The target is an (S)-ureidoglycine aminohydrolase cupin domain-containing protein from Actinomycetota, possibly a single domain of it: MAVHGVEIWVDGANSAGIWQVSPGPSYFRQDENEVIYVLSGRMTVTPDGGEPLDVGAGDIAVFPLGWAGSWVIHETLRKVYITFG

The starting binder is a nanobody (VHH): QVQLQESGGGLVQPGGSLRLSCAASGFTVRDSMMSWVRQAPGEGREWVSVIIPNTDITYYVDSVKGRFTIARDNVKNTLYLLMDSLKSDDTAVYYCAKTEKSVGRPGFIYWGQGTQVTVSS

Co-folded model of the target and the binder:
Amino acid sequence: MAVHGVEIWVDGANSAGIWQVSPGPSYFRQDENEVIYVLSGRMTVTPDGGEPLDVGAGDIAVFPLGWAGSWVIHETLRKVYITFG
Amino acid sequence: QVQLQESGGGLVQPGGSLRLSCAASGFTVRDSMMSWVRQAPGEGREWVSVIIPNTDITYYVDSVKGRFTIARDNVKNTLYLLMDSLKSDDTAVYYCAKTEKSVGRPGFIYWGQGTQVTVSS
């Protein structure tokens, strides 16, 4: 998997930027709140113990602090992210 | 200590079948995000398949969908890739992988040594 990112803004624990990742699986444990807006691409996220949710271009998704689960990138995904918390 | 060892590769004709195995130690396969990754000659590594921890949910890259099946045996702590209808484009070294948590930060992906699959007429 190839990851590319640009941090546009940082203020203490808060940040915003653009992130892109090529297809493949990842497992995440969030150590901060994150809101994303997907610019392009497609993925499926499955919270631990929960149901899979498809996320694609134009969608907003929220990953609260402590969220843990699987991300499967199906098509190169490019997102705006905002982290806080 | 995390260890992964792939086996079951070999030379097959187009249309043939193989079952790859990945013996795992130092962690529980059921609780881990396990995947198969392959590398063709002169290419980068390409994700092939994944099974979601503690579920039977699986995903595949489009080029193998309907032909390959990822599975695990929780008693043997072993991951499998069942490969049917093999094509020459499937020729690669196949790696078993355990994915650690990562969100734009350094993380580890644990790899085995790989097993060679060659599909030729």

Both chains are numbered sequentially, without an antibody numbering scheme. All structures and outcomes here are computational predictions, and none has been tested experimentally.

The site lies mostly on target strands. From the binder's CDR1, M33 rests against target P25, S26, Y27 and S70, while framework W47 and CDR2's V50 cover target P25 and V72. Further along CDR2, I52 meets target T46 and S70, I57 meets the target loop residue P52, and Y59 lies across target T44, V72 and H74. In CDR3, T99 and K101 touch target S26 and Y27, respectively. Each mutant is made from, and compared with, the parent sequence, meaning the best design up to that point.

Y59→W/S102→R ranks far lower than the starting sequence. In the parent, Y59 covers target T44, V72 and H74, whereas S102 in CDR3 only grazes target Y27 and F28. The model cannot place the mutant with confidence. Both new side chains are larger and might crowd the interface, but their effects cannot be separated.

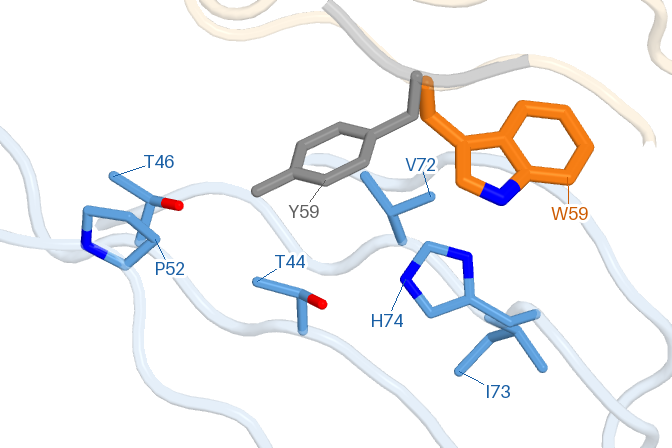
Y59→W, laid onto the parent's pose near target T44, V72 and H74, with the old side chain gray, the new one orange and target residues blue. Here and below, any dashes link polar atoms that lie close in one sampled model; only those that persist from model to model count as bonds in the text.

I57→V is much less likely to bind, by the model. Valine is just one carbon smaller than the isoleucine that leans on target P52, yet no reliable binding arrangement emerges. This CDR2 position may need enough length to reach the proline ring.

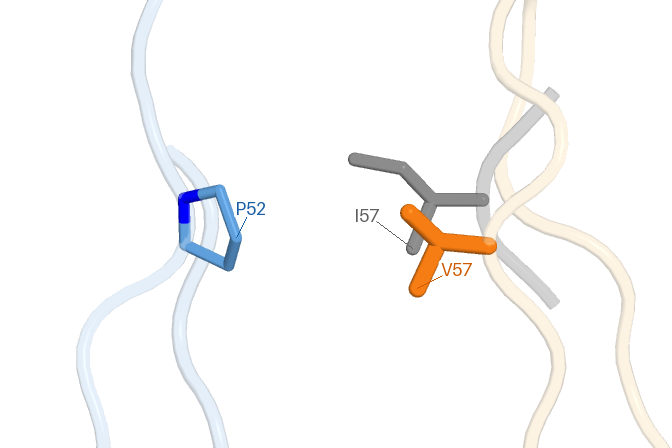
I57→V beside target P52.

S35→M/K101→F is predicted to be very harmful. S35 in CDR1 lies at the fringe of target P25, and K101 rests on target Y27, close to the like charge of R29. Phenylalanine would remove that repulsion, but the mutant's placement is too uncertain to show new contacts, and either change could be responsible.

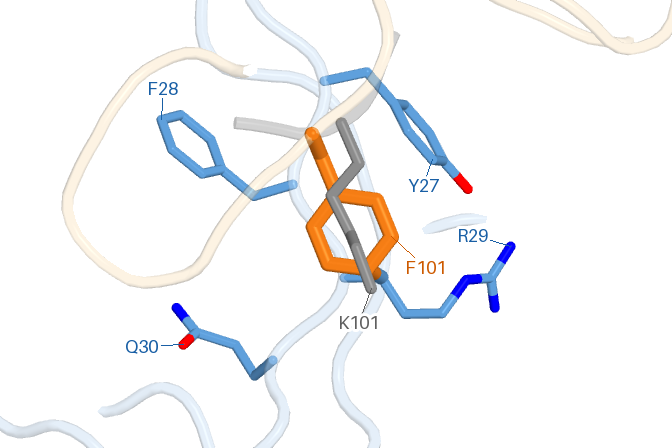
K101→F with target Y27, F28, R29 and Q30.

With M33→Y, the design ranks far lower. The flexible methionine fits among target P25, S26, Y27 and S70, while the tyrosine mutant yields no convincing complex. A broad, rigid ring with a polar tip is plausibly too much for this space.

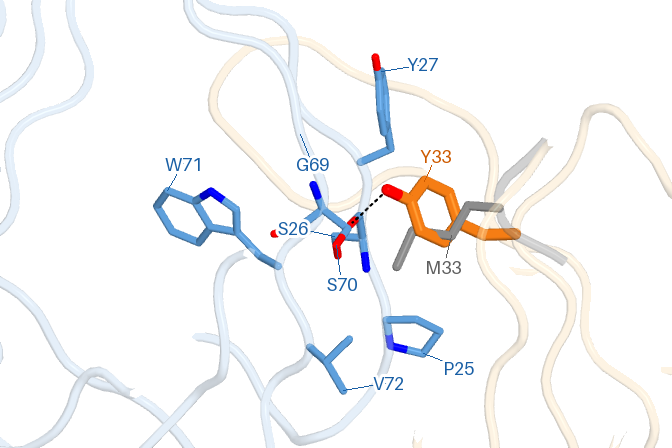
M33→Y among target P25, S26, Y27 and S70.

M33→L ranks far higher and becomes the parent sequence. Leucine keeps the contacts with target P25, S26 and Y27 and gives up the one with S70, so added contact does not explain the gain. Taken with the tyrosine result, this suggests that the site suits a compact aliphatic group. Leucine also has less flexibility than methionine to lose on binding.

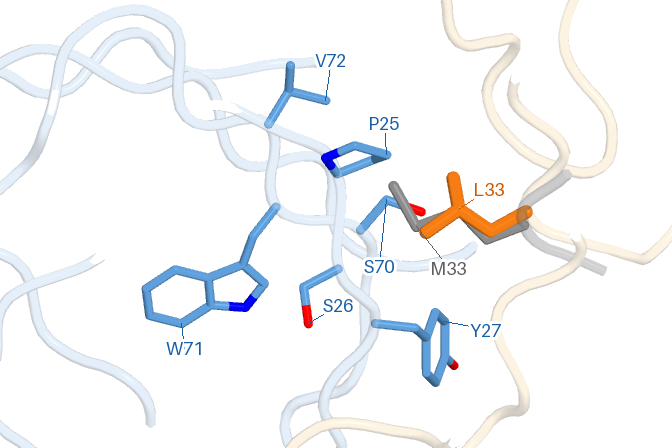
M33→L among target P25, S26, Y27 and S70.

The model rates Y59→V as much less likely to bind. Valine still touches target V72 and H74 but no longer reaches T44. The surrounding interface shifts: binder W47, I52 and V103 lose their respective contacts with target V72, S70 and R29. New interactions, including a salt bridge from binder D62 to target R42, do not compensate. A ring spanning these target strands may help seat the whole nanobody.

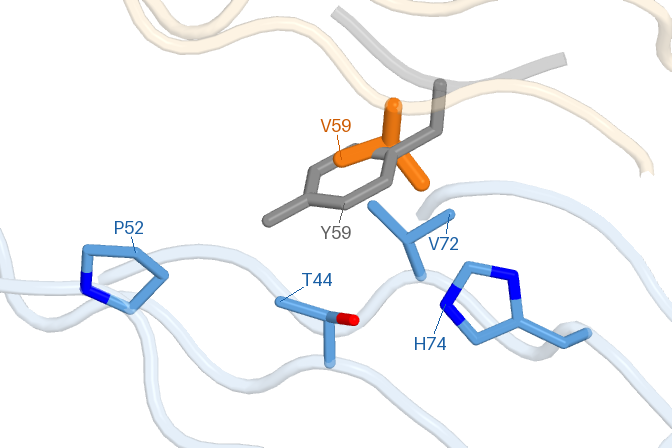
Y59→V facing target T44, P52, V72 and H74.

I57→V/G104→V ranks far below the parent. Before the changes, I57 touches target P52, and G104 in CDR3 shares a main-chain hydrogen bond with target R29. Neither valine keeps a consistent hold on the target, and binder V103 also leaves R29. Since I57→V alone is predicted to be very harmful to the starting sequence, the cost of replacing the glycine remains unclear.

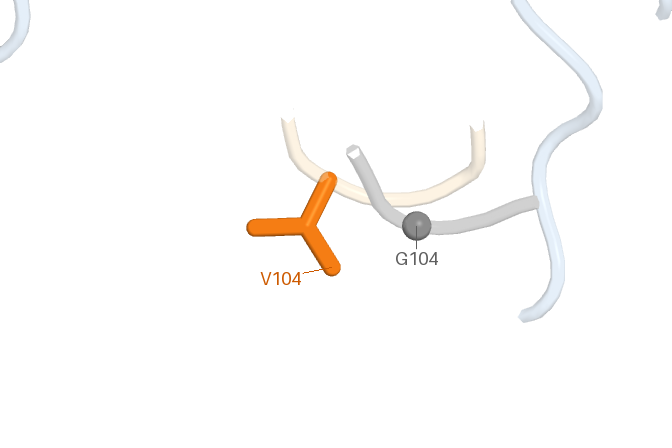
G104→V, with the parent binder laid onto the mutant's pose and no target residue near enough to draw.

I57→Y is predicted to be helpful and is carried forward alongside L33. Tyrosine preserves the contact with target P52, extends to T46 and forms a hydrogen bond with E51. Aromatic rings often sit well against proline, and the longer side chain supplies the reach that valine seems to lack.

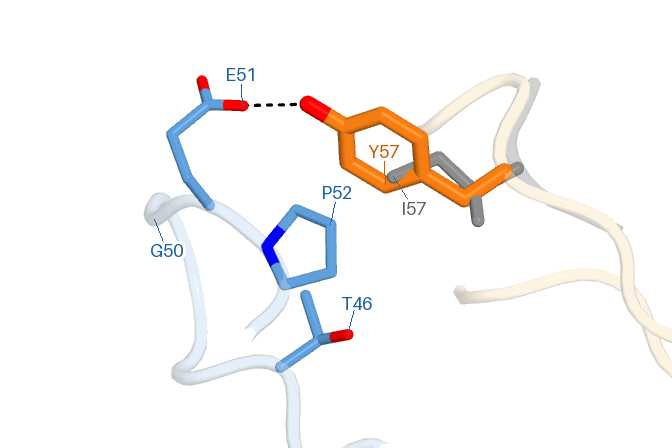
I57→Y with target T46, G50, E51 and P52.

For I52→A/V103→D, the ranking falls steeply. The parent's I52 contacts target T46 and S70, and its V103 lies against target R29 and D31. The mutant has no dependable modelled position. Alanine could leave a gap under CDR2, and aspartate could be repelled by target D31, but neither idea is tested alone.

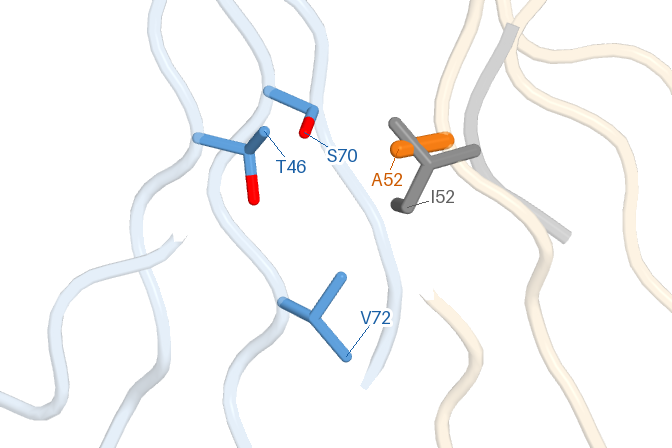
I52→A near target T46, S70 and V72.

P106→Y ranks lower. Proline at this CDR3 position sits against target F28, whereas tyrosine contacts target V3 instead. Proline also restricts the backbone, so the cost may reflect a less well-shaped loop as well as the exchanged contact.

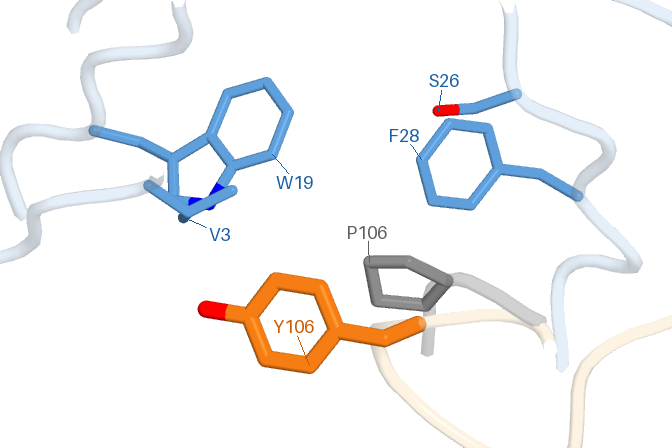
P106→Y with target V3, W19, S26 and F28.

Y59→F is predicted to be harmless, with no clear benefit, so the parent keeps tyrosine. Phenylalanine covers target T44, V72 and H74 as before and adds P52, while binder Y57 shifts its packing from target T46 to E51. Set beside the valine mutant, this suggests that the ring matters at position 59 and its hydroxyl is dispensable.

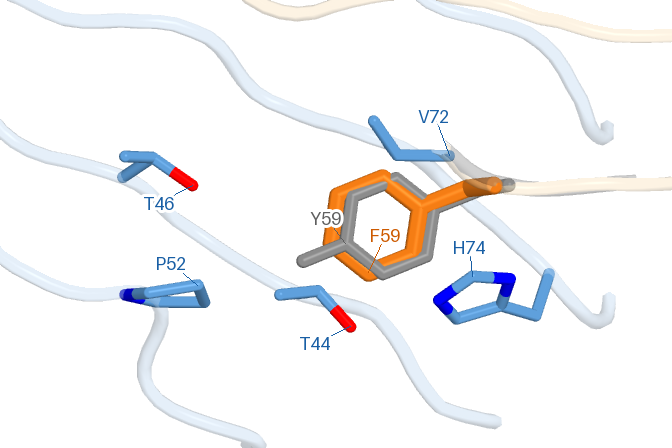
Y59→F facing target T44, P52, V72 and H74.

T99→L leaves the ranking about where it is and is not retained. Threonine only skims target S26 and Y27 in this parent, and leucine reaches target P25. Binder K101 gains a salt bridge with target D48, among other additions, but binder L33 loses target P25 and binder I52 loses target S70. The gains and losses appear to cancel.

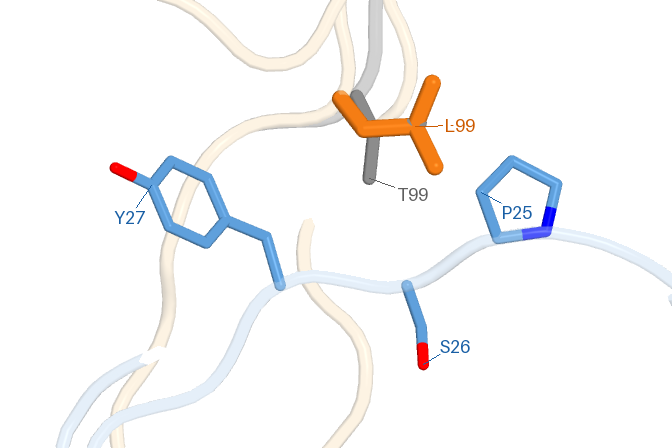
T99→L beside target P25, S26 and Y27.

S102→E is less likely to bind, by the model. Serine and glutamate make the same backbone hydrogen bond with target R29, so the contacts do not explain the drop. A longer, charged side chain may be awkward where the two main chains run so close.

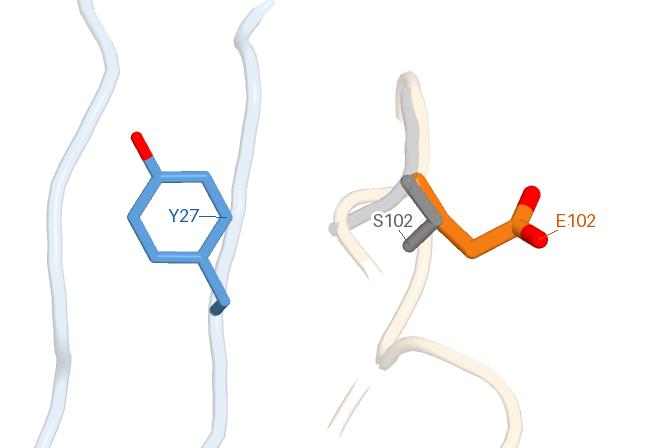
S102→E next to target Y27.

Y59→R/G104→R is predicted to be strongly harmful. R59 keeps the contacts with target T44, V72 and H74 and adds a hydrogen bond to T44. R104 trades glycine's backbone bond with target R29 for salt bridges with target D31 and E32. New polar contacts need not pay off: burying a charge is costly, and exposed salt bridges often contribute little. The lost ring, the lost backbone bond or both could account for the result.

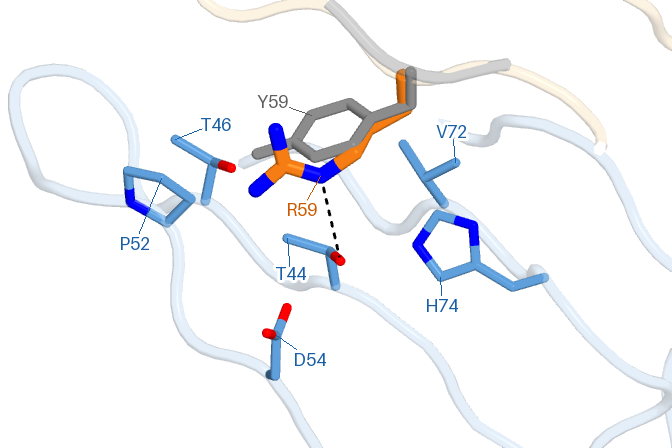
Y59→R with target T44, D54, V72 and H74.

P53→L/Y57→F ranks much lower. In the parent's CDR2, P53 makes only glancing contact with target S70, while Y57 rests on target T46 and P52 and hydrogen-bonds to E51. The model finds no trustworthy fit for the mutant. Phenylalanine lacks tyrosine's hydrogen-bonding hydroxyl, and losing proline may loosen the loop, so either change could be costly.

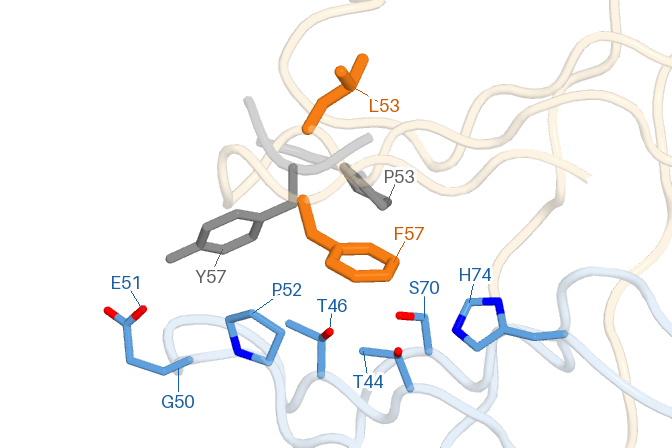
P53→L/Y57→F with target T46, E51, P52 and S70.

T99→V is predicted to be neutral, and threonine stays. The similarly shaped valine sits more firmly against target S26, and binder L33 picks up target S70. As with leucine, removing the hydroxyl makes little difference, which suggests that position 99 is fairly tolerant.

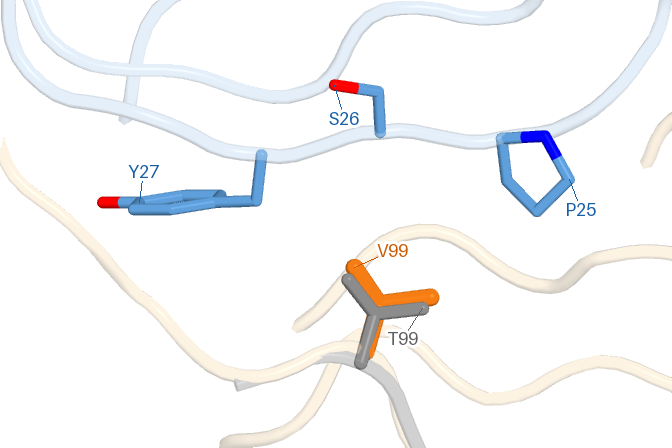
T99→V beside target P25, S26 and Y27.

I52→L/S102→G is more likely to bind, by the model, and both changes join L33 and Y57 in the parent sequence. L52 keeps target T46 but lets go of S70. G102 retains the backbone hydrogen bond with target R29 and adds one with Y27. Binder W47, P53 and K101 gain contacts with target P23, Y27 and F28, respectively, while binder L33 loses target S26 and binder V103 loses target R29. Glycine may let CDR3 pair more closely with the target strand, although neither change can be credited alone.

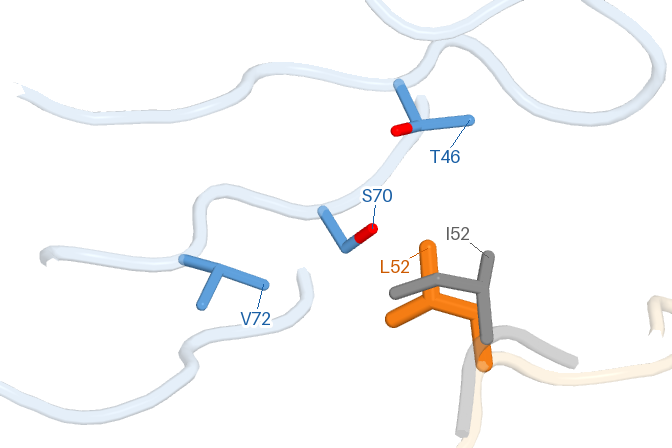
I52→L near target T46, S70 and V72.

K101→L ranks about level with the parent, which keeps its lysine. Both side chains lie against target Y27 and F28. Leucine forfeits the salt bridge with target D48 but touches R29, and binder L52 gains target S70. Nonpolar contact, which lysine's long stem also provides, may matter more here than charge.

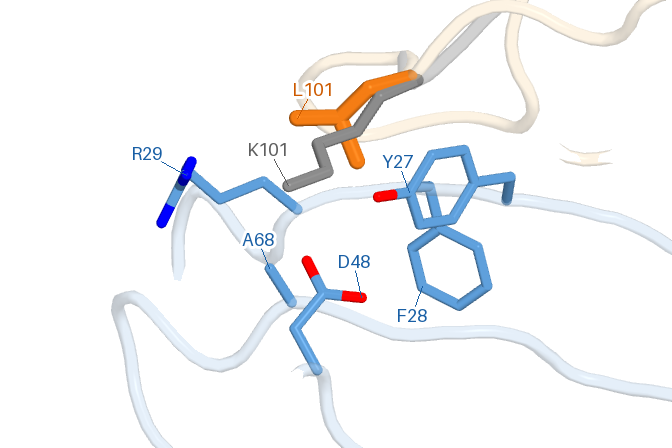
K101→L with target Y27, F28, R29 and D48.

G102→Y is predicted to be very harmful. Glycine's backbone hydrogen bonds with target Y27 and R29 give way to faint contact. Binder W47, P53 and K101 lose target P23, Y27 and F28, although earlier contacts return at binder positions 33, 52 and 103. A bulky side chain probably disrupts the strand pairing, in keeping with the lower ranks of the mutants carrying glutamate or arginine here.

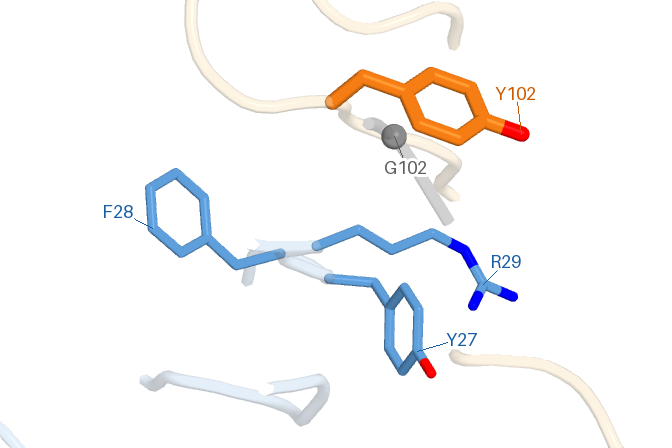
G102→Y alongside target Y27, F28 and R29.

The best design overall carries M33→L/I52→L/I57→Y/S102→G and ranks far higher than the start, with a confidently predicted interface: QVQLQESGGGLVQPGGSLRLSCAASGFTVRDSLMSWVRQAPGEGREWVSVILPNTDYTYYVDSVKGRFTIARDNVKNTLYLLMDSLKSDDTAVYYCAKTEKGVGRPGFIYWGQGTQVTVSS

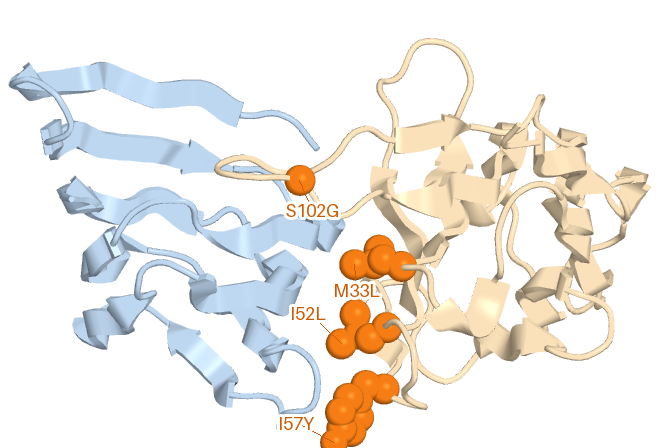
The whole final complex, with the target pale blue, the binder pale orange and the side chains that differ from the start as orange spheres.

Against this target, the predictions favor a closely fitted nonpolar patch around target P25, Y27 and V72. Leucine at binder position 33 gives the largest predicted gain, and binder W47 and V50 complete the patch, though neither is varied here. In CDR2, the preferred residues are leucine or isoleucine at 52 against target T46, tyrosine at 57 reaching target P52 and E51, and tyrosine or phenylalanine at 59 across target T44, V72 and H74. Framework D62 adds a modelled salt bridge to target R42, whose contribution is untested.

In CDR3, the predictions favor backbone pairing with target Y27 and R29, supplied by binder glycines 102, 104 and 107, with proline kept at 106. There is room for variation at binder position 99, which accepts threonine, valine or leucine, and at 101, which accepts lysine or leucine. The clearest things to avoid in the binder are a bulky ring at 33, a short side chain at 57 or 59, a large or charged residue at 102, and tyrosine at 106. Replacing binder P53 or G104 also looks risky, although that evidence comes only from paired changes.